Interviewer: The starting design is a 79-residue minibinder: GVVYDVRLPDVSSAEDFEREIEAALAEAGRPDIKVTVKEVDDDDDPNRKRFRIEADDVDPNDLFFAILEAKVKLYQPSQ

Its target is a lipocalin family protein from an unclassified Hymenobacter: MKLLYASLLLCSISACKPDKDAGPAIIVGRWQLTSVECYCVPSPTPNVAVEFKADGSVVFYKDNKEEARGTYAFTTGKTPCSPNDVPVLELKTSSAFPSGSPAYTIKPSELVIDYGLCVDLFRMTYRRD

The two are predicted to dock like this:
């Protein structure tokens, strides 16, 4: 058995991988809506969930039923709310909502998707299921 | 009935908002729902449009979701 040879090959492959795209990878999974900011009265929080799949597909659920389905991609760009390039989540689905190119921020257990609160659209905050 | 007061991006009339809310409800399987939209005063910002939206025989959350969809469709940043 040539254990030393195999160990060197595995070590060189694993140790040289660059650490990037960590933000996009953590989006994979199911996220439950916890708030909507919208300049709306009343401002309920509907039972909405979003699922991002590793294959690039996205599914929106309302009341635990599929509402829309499509694809997502990460890019950067300007928004009505930012004159500088910011992270943008491109959503292409069968419906006008949730389609668009909202700004996003992401932490391990918090996802914020901002369609443009500063221009009287809305901002949604999700927590990981 | 169900009532919402909603600020809208500076692009549309009450008639446009009404049309898009009803279109969103129709896509959601409720083409029977009529919505009344009236422009109202915005106490916080006179340069912003605020609308009162009323409908009968509709789940409040279905109407709220249709309102959000209509807001997205009416937004036109180049205008």
């Amino acid at each position: 058995m040539k254990l030393l040879y195999a160990s060197l090959l595995l070590c060189s492959i694993s140790a040289c991988k660059p650490d990037k795209d960590a933000g996009p990878a953590i989006i994979v999974g199911r996220w439950q809506l916890t708030s909507v900011e919208c300049y709306c009265v009343p401002s309920p929080t509907p039972n909405v969930a979003v699922e991002f799949k590793a294959d690039g597909s996205v599914v929106f659920y309302k009341d635990n039923k599929e509402e829309a389905r499509g694809t997502y991609a990460f890019t950067t760009g300007k928004t009505p709310c930012s004159p500088n390039d910011v992270p943008v989540l491109e959503l292409k689905t069968s419906s006008a909502f949730p389609s668009g190119s909202p700004a996003y921020t992401i932490k391990p257990s918090e996802l914020v998707i901002d369609y443009g609160l500063c221009v009287d659209l809305f901002r949604m905050t999700y927590r990981r299921d | 009935g169900v009532v919402y007061d909603v600020r809208l991006p500076d692009v549309s009339s009450a008639e446009d908002f009404e049309r898009e809310i009803e279109a969103a409800l129709a896509e959601a399987g409720r083409p029977d729902i009529k919505v009344t939209v009236k422009e109202v005063d915005d106490d916080d910002d006179p340069n912003r449009k605020r609308f009162r939206i009323e409908a009968d025989d509709v789940d409040p959350n279905d109407l709220f979701f249709a309102i959000l969809e209509a807001k997205v469709k009416l937004y036109q940043p180049s205008q």

How does the binder sit?

Designer: Every structure and change in binding here is computed, not measured. The binder's first strand makes backbone hydrogen bonds with target Tyr39 and Val41. Its second helix lies across a largely hydrophobic surface that includes target Val36, Pro46 and Phe122.

Interviewer: The first design has leucine in place of Arg30, a binder loop residue with no lasting target contact. Does that damage the interface?

Designer: No, it likely benefits binding, and this becomes the template, the design that further mutations build on. Leu30 also stays clear of the target, so the effect is presumably indirect. Binder Phe65 trades target Lys62 for Pro98, and binder Glu69 leaves target Ala96 to hydrogen-bond with the Ser99 backbone.

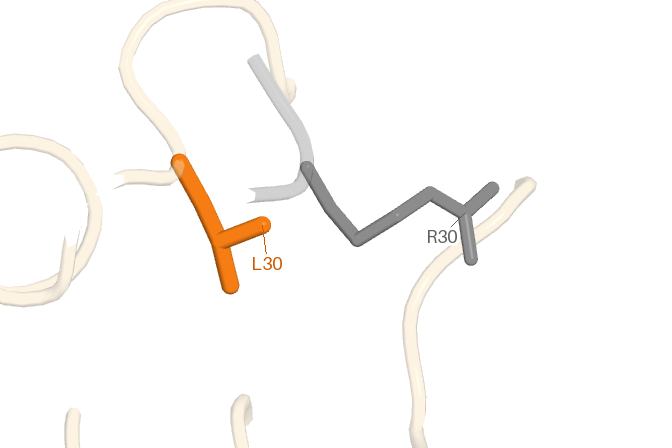
Leucine (orange) in place of binder Arg30 (gray), with no target residue, blue in other close-ups, near enough to draw. Throughout, dashed lines are the polar contacts of just the one model drawn; some don't hold up in repeat predictions, and the text doesn't count them.

Interviewer: Next come tyrosine in place of Asp5, leucine in place of Pro9, histidine in place of Ala28 and tyrosine in place of Arg48. Asp5 and Ala28 hydrogen-bond through their backbones to target Val41 and Ser95 respectively. Pro9 touches target Asp120 and Leu121, and Arg48 forms a salt bridge with Asp120. Is binding preserved, improved or reduced?

Designer: Greatly reduced, by prediction, with no reliable placement of the binder. Losing the salt bridge may contribute, but no mutation can be singled out.

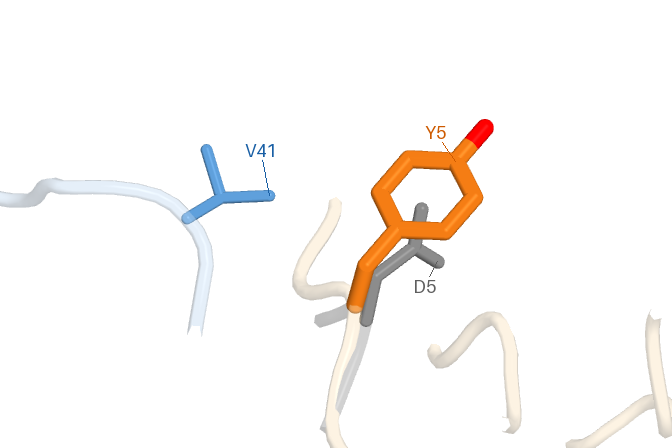
Tyrosine in place of binder Asp5, beside target Val41.

Interviewer: What do you expect from just tyrosine in place of Pro9, the first-strand residue against target Asp120 and Leu121?

Designer: Probably nothing for predicted binding, so the template stays. Tyr9 contacts target Val119 and Asp120, with a backbone hydrogen bond to the latter. Losses elsewhere, including binder Glu69's bond to target Ser99, may offset that.

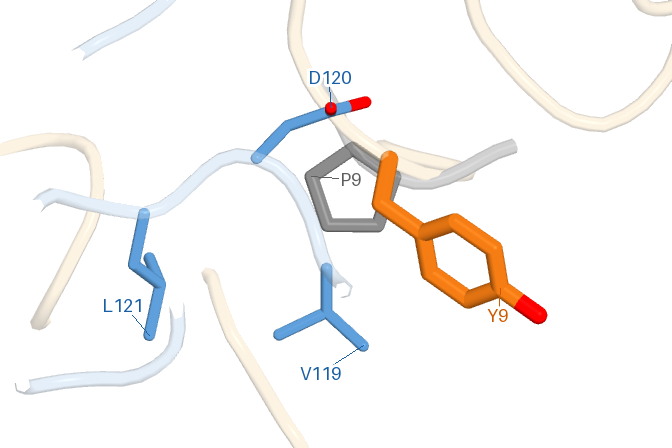
Tyrosine in place of binder Pro9, with target Val119, Asp120 and Leu121.

Interviewer: Its neighbor Leu8 only grazes target Asp120. Tighter or looser with arginine in place of Leu8?

Designer: Much looser in the prediction, and no dependable pose emerges. So faint a contact doesn't explain that; perhaps the leucine helps hold the binder's strand in position.

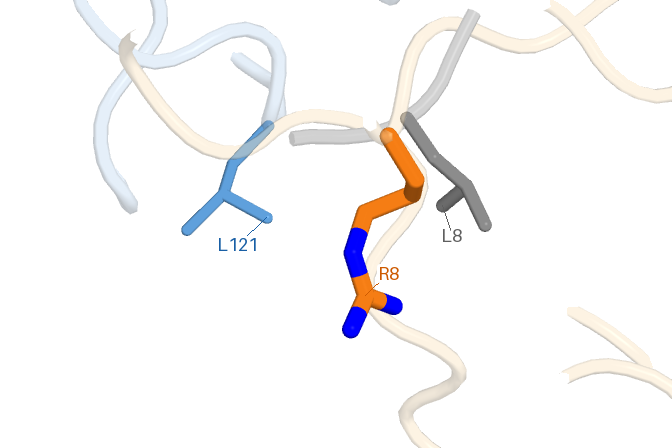
Arginine in place of binder Leu8, overlaid on the template's pose near target Leu121.

Interviewer: In the binder's first helix, Ala24 brushes target Ser95. Is lysine in place of Ala24 affinity-enhancing or affinity-reducing?

Designer: It is expected to be reducing, so alanine stays. Lys24 makes no persistent target contact, and binder Glu69 shifts from target Ser99 to Phe97. The Tyr9 design shows that shift at no overall cost, so the contacts leave this unexplained.

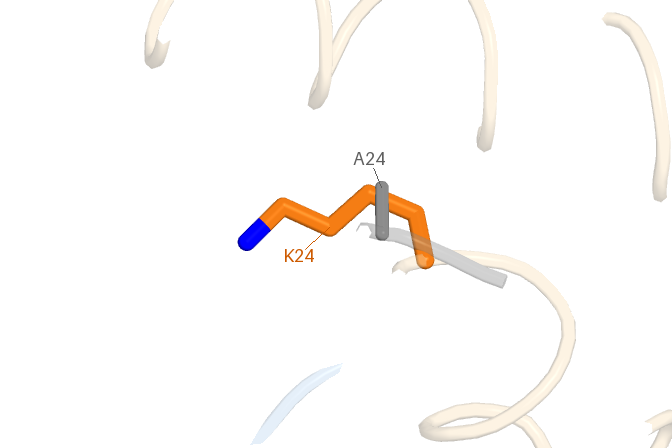
Lysine in place of binder Ala24, with no target residue close enough to show.

Interviewer: Now take leucine in place of Val3, valine in place of Arg7, methionine in place of Asn61 and valine in place of Leu68. On the strand, Val3 skims target Val41 and Pro42, while Arg7 pairs with target Tyr39 and salt-bridges to Asp120. On the second helix, Asn61 meets target Pro46, and Leu68 meets target Pro98 and Phe122. A gain or a loss?

Designer: Seemingly a large loss in predicted binding, with the docking uncertain. Valine lacks both arginine's charge and leucine's reach, which could matter, though the mutations' effects can't be separated.

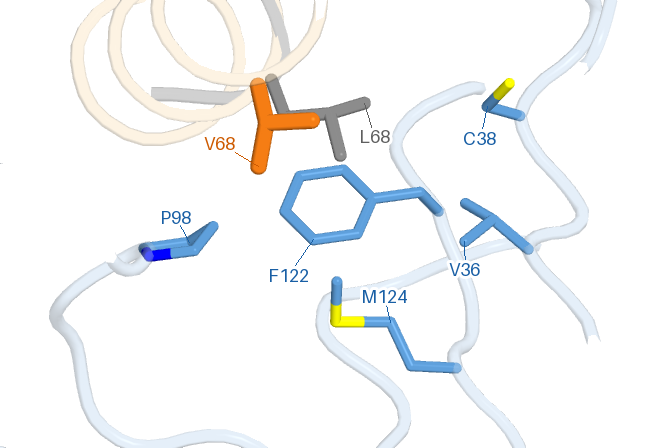
Valine in place of binder Leu68, overlaid on the template's pose among target Val36, Cys38, Pro98, Phe122 and Met124.

Interviewer: Binder Tyr75, in the loop after that helix, rests on target Pro80, Val119 and Leu121. Does glutamine in place of Tyr75 damage the interface?

Designer: Yes, binding is predicted to suffer badly, and no convincing complex forms. A broad ring probably covers those nonpolar side chains in a way a flexible, polar amide cannot.

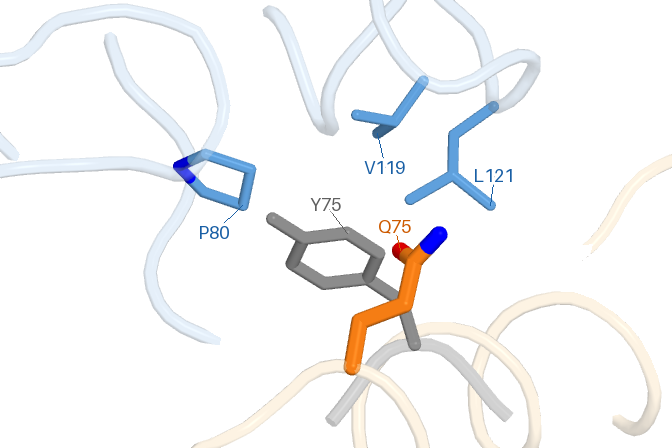
Glutamine in place of binder Tyr75, with target Pro80, Val119 and Leu121.

Interviewer: Another design has asparagine in place of Arg50, glutamate in place of Phe65, proline in place of Glu69 and phenylalanine in place of Lys71. Third-strand Arg50 lightly touches target Tyr39 and Val41. Phe65 nestles among target Pro46, Val48, Phe60, Pro98 and Met124. The others hydrogen-bond to the target backbone, Glu69 at Ser99 and Lys71 at Cys38, Asp120 and Leu121. Is binding preserved, improved or reduced?

Designer: Sharply reduced, as modelled, with no trustworthy pose. A charge in a hydrophobic patch, a proline within a helix and lost hydrogen bonds are all plausible causes.

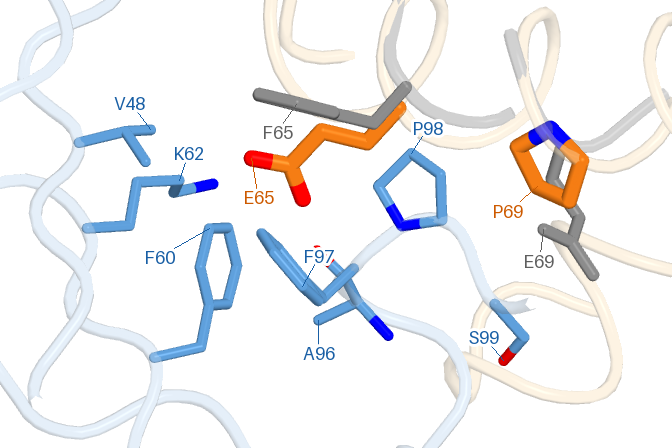
Glutamate in place of binder Phe65 and proline in place of Glu69, overlaid on the template's pose near target Val48, Phe60, Pro98 and Ser99.

Interviewer: What would you expect from aspartate in place of Lys71 alone, given the lysine's bonds to the target backbone and its packing against target Leu121?

Designer: Probably far weaker binding, and the prediction settles on no clear arrangement. Lysine's ammonium group can donate hydrogen bonds to backbone carbonyls. Aspartate is shorter and negative, so it would likely repel those oxygens instead.

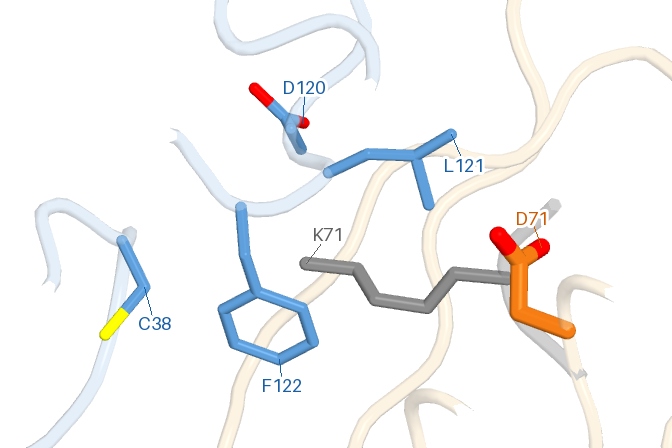
Aspartate in place of binder Lys71, with target Cys38, Asp120, Leu121 and Phe122.

Interviewer: Next, tyrosine in place of Pro9 returns, with leucine in place of Phe65, leucine in place of Val72 and arginine in place of Lys73. Pro9 adjoins target Asp120 and Leu121, Phe65 fills the patch around target Val48, Val72 touches target Tyr115 and Phe122, and Lys73 has no regular partner. Tighter or looser?

Designer: Tighter, by prediction, and all four join Leu30 in the template. Tyr9 lies against target Val119 and Asp120, and Leu65 against target Pro46, Val48, Lys62 and Phe97. Leu72 keeps valine's partners, and Arg73 remains free. Binder Arg48, Phe64 and Leu68 gain contacts with target Cys118, Ser43 and Cys38 respectively. The leucines may seat the helix better, but neither is isolated, and Tyr9 alone is neutral.

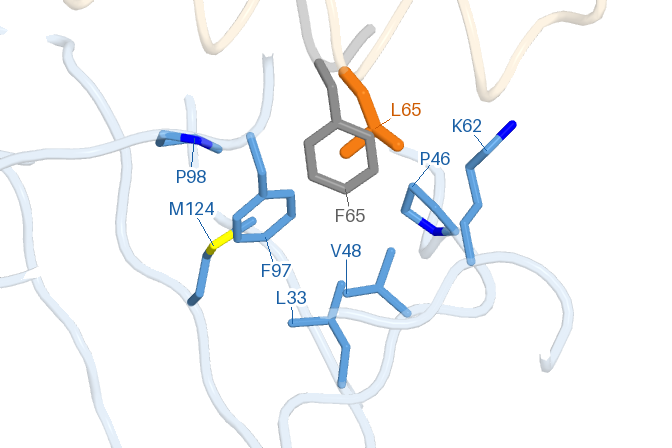
Leucine in place of binder Phe65, among target residues including Pro46, Val48, Lys62 and Phe97.

Interviewer: Binder Val3 still just skims target Val41 and Pro42. Is threonine in place of Val3 enhancing or reducing?

Designer: It is expected to be neither, and isn't kept. Thr3 touches the same residues as lightly, though binder Glu69 loses target Ala96. A similarly shaped side chain seems acceptable at this edge.

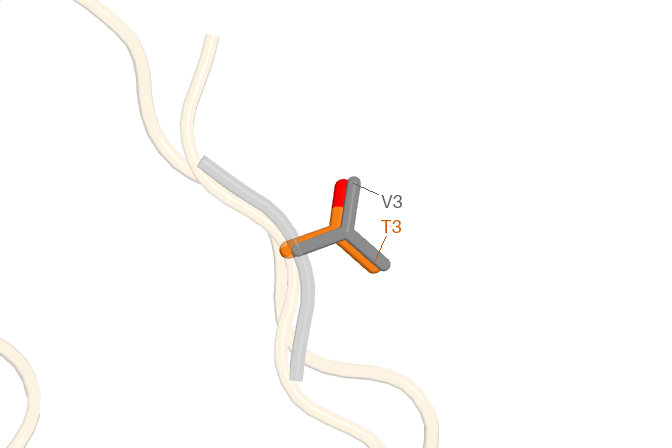
Threonine in place of binder Val3, with no target residue near enough to appear.

Interviewer: Consider aspartate in place of both Tyr4 and Tyr9, alanine in place of Leu65 and histidine in place of Leu72. Tyr4 leans on target Pro42 and Pro44, while the others cover the target around Val119, Val48 and Phe122 respectively. A gain or a loss?

Designer: Seemingly a heavy loss in computed binding, leaving the binder's position unresolved. Each mutation removes nonpolar surface, and Asp9 may repel target Asp120, but their shares are unknown.

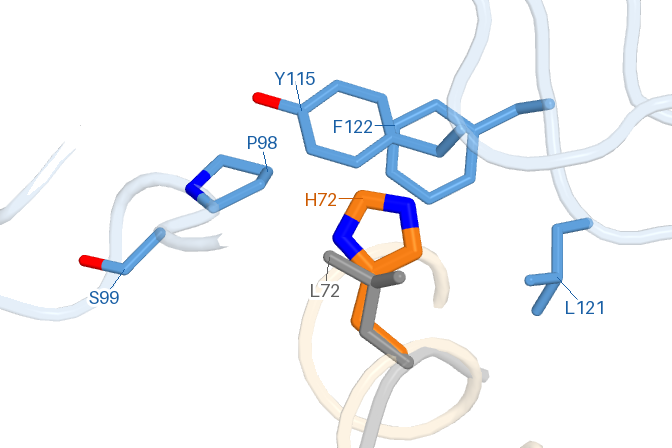
Histidine in place of binder Leu72, overlaid on the template's pose near target Tyr115, Leu121 and Phe122.

Interviewer: In this template too, Leu8 hardly reaches target Asp120. Does arginine in place of Leu8 damage the interface here?

Designer: Yes, predicted binding again suffers greatly. This time there is a pose: Arg8 grazes target Asp120 and Leu121, binder Tyr4 loses target Pro42 and Pro44, and binder Arg7 no longer packs against Asp120. That fits the idea that leucine supports the strand's placement.

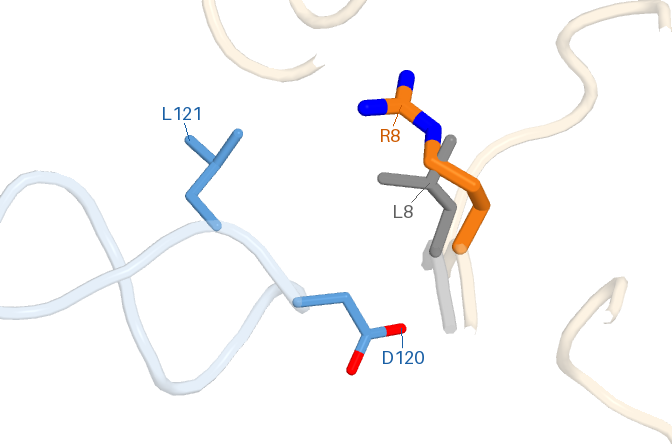
Arginine in place of binder Leu8, with target Asp120 and Leu121.

Interviewer: Then come tyrosine in place of Glu27, glycine in place of Asp62, arginine in place of Lys71 and valine in place of Leu72. First-helix Glu27 brushes target Ala96, and binder Asp62 salt-bridges to target Lys62. Lys71 holds the target backbone, and Leu72 meets target Tyr115 and Phe122. Is binding preserved, improved or reduced?

Designer: Strongly reduced in the prediction, without a credible pose. Glycine removes a salt bridge and may loosen the helix, while arginine may not fit lysine's site despite its charge. Earlier templates accommodate Val72, but no single cause is established.

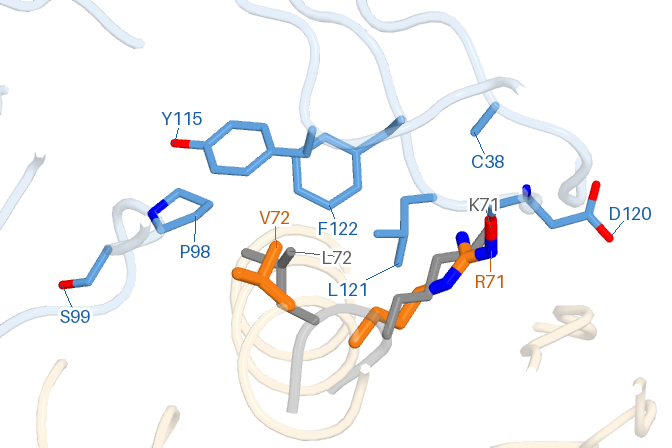
Valine in place of binder Leu72 and arginine in place of Lys71, near target Cys38, Tyr115, Asp120, Leu121 and Phe122.

Interviewer: What do you expect from phenylalanine in place of Tyr4, the ring against target Pro42 and Pro44?

Designer: Probably no change in modelled binding, so tyrosine stays. Phe4 meets both prolines, suggesting that the ring does the packing and the hydroxyl is dispensable.

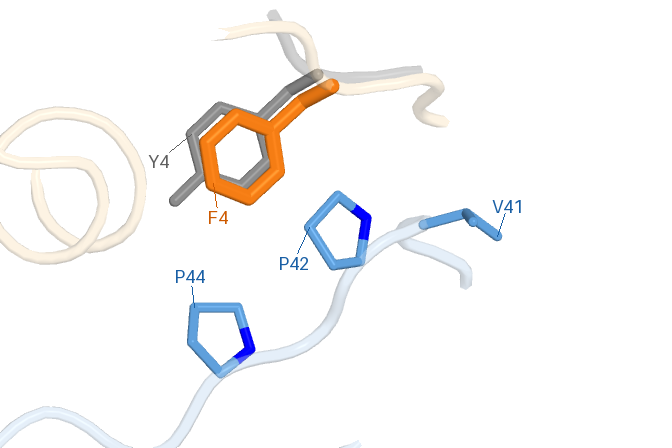
Phenylalanine in place of binder Tyr4, with target Val41, Pro42 and Pro44.

Interviewer: Binder Asp5 pairs backbone to backbone with target Val41. Tighter or looser with glutamate in place of Asp5?

Designer: Neither, really, as predicted, and the template stands. Glu5 keeps that hydrogen bond, presumably because a longer side chain leaves the backbone undisturbed.

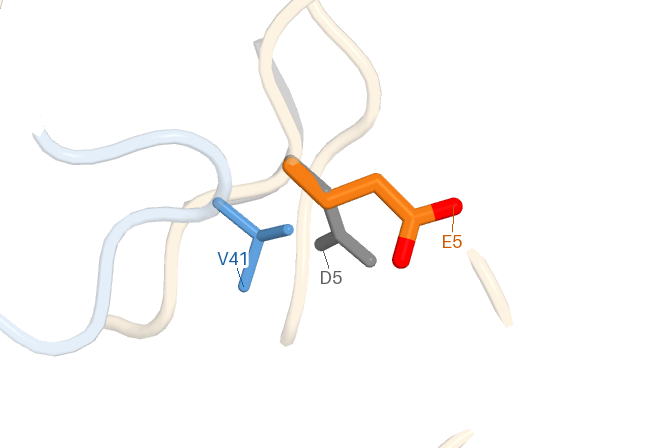
Glutamate in place of binder Asp5, beside target Val41.

Interviewer: Which design is best overall?

Designer: The one carrying Tyr9, Leu30, Leu65, Leu72 and Arg73. It is predicted to bind far better than the start, with a confidently modelled interface: GVVYDVRLYDVSSAEDFEREIEAALAEAGLPDIKVTVKEVDDDDDPNRKRFRIEADDVDPNDLFLAILEAKLRLYQPSQ

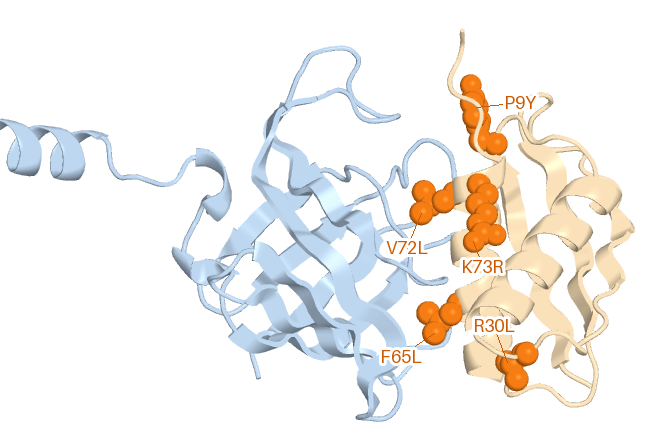
The final complex, with the target pale blue, the binder pale orange and side chains that differ from the start as orange spheres.

Interviewer: What does this target want from a binder?

Designer: The predictions favor a strand paired with target Tyr39 and Val41, with a ring at binder position 4 and leucine at 8. They also favor Lys71 bonding to the target backbone and Tyr75 covering target Pro80, Val119 and Leu121. The best design lays hydrophobic Phe64, Leu65, Leu68 and Leu72 along its helix face, sets Arg7 and Arg48 against target Asp120, and pairs Asp62 with target Lys62, though none of these is tested alone. Away from the interface, leucine is preferred to arginine at 30.

Conservative mutations at binder positions 3, 4 and 5 appear tolerated. The predictions argue against arginine at 8, lysine at 24, aspartate at 71, glutamine at 75, and combinations that strip away nonpolar packing or salt bridges.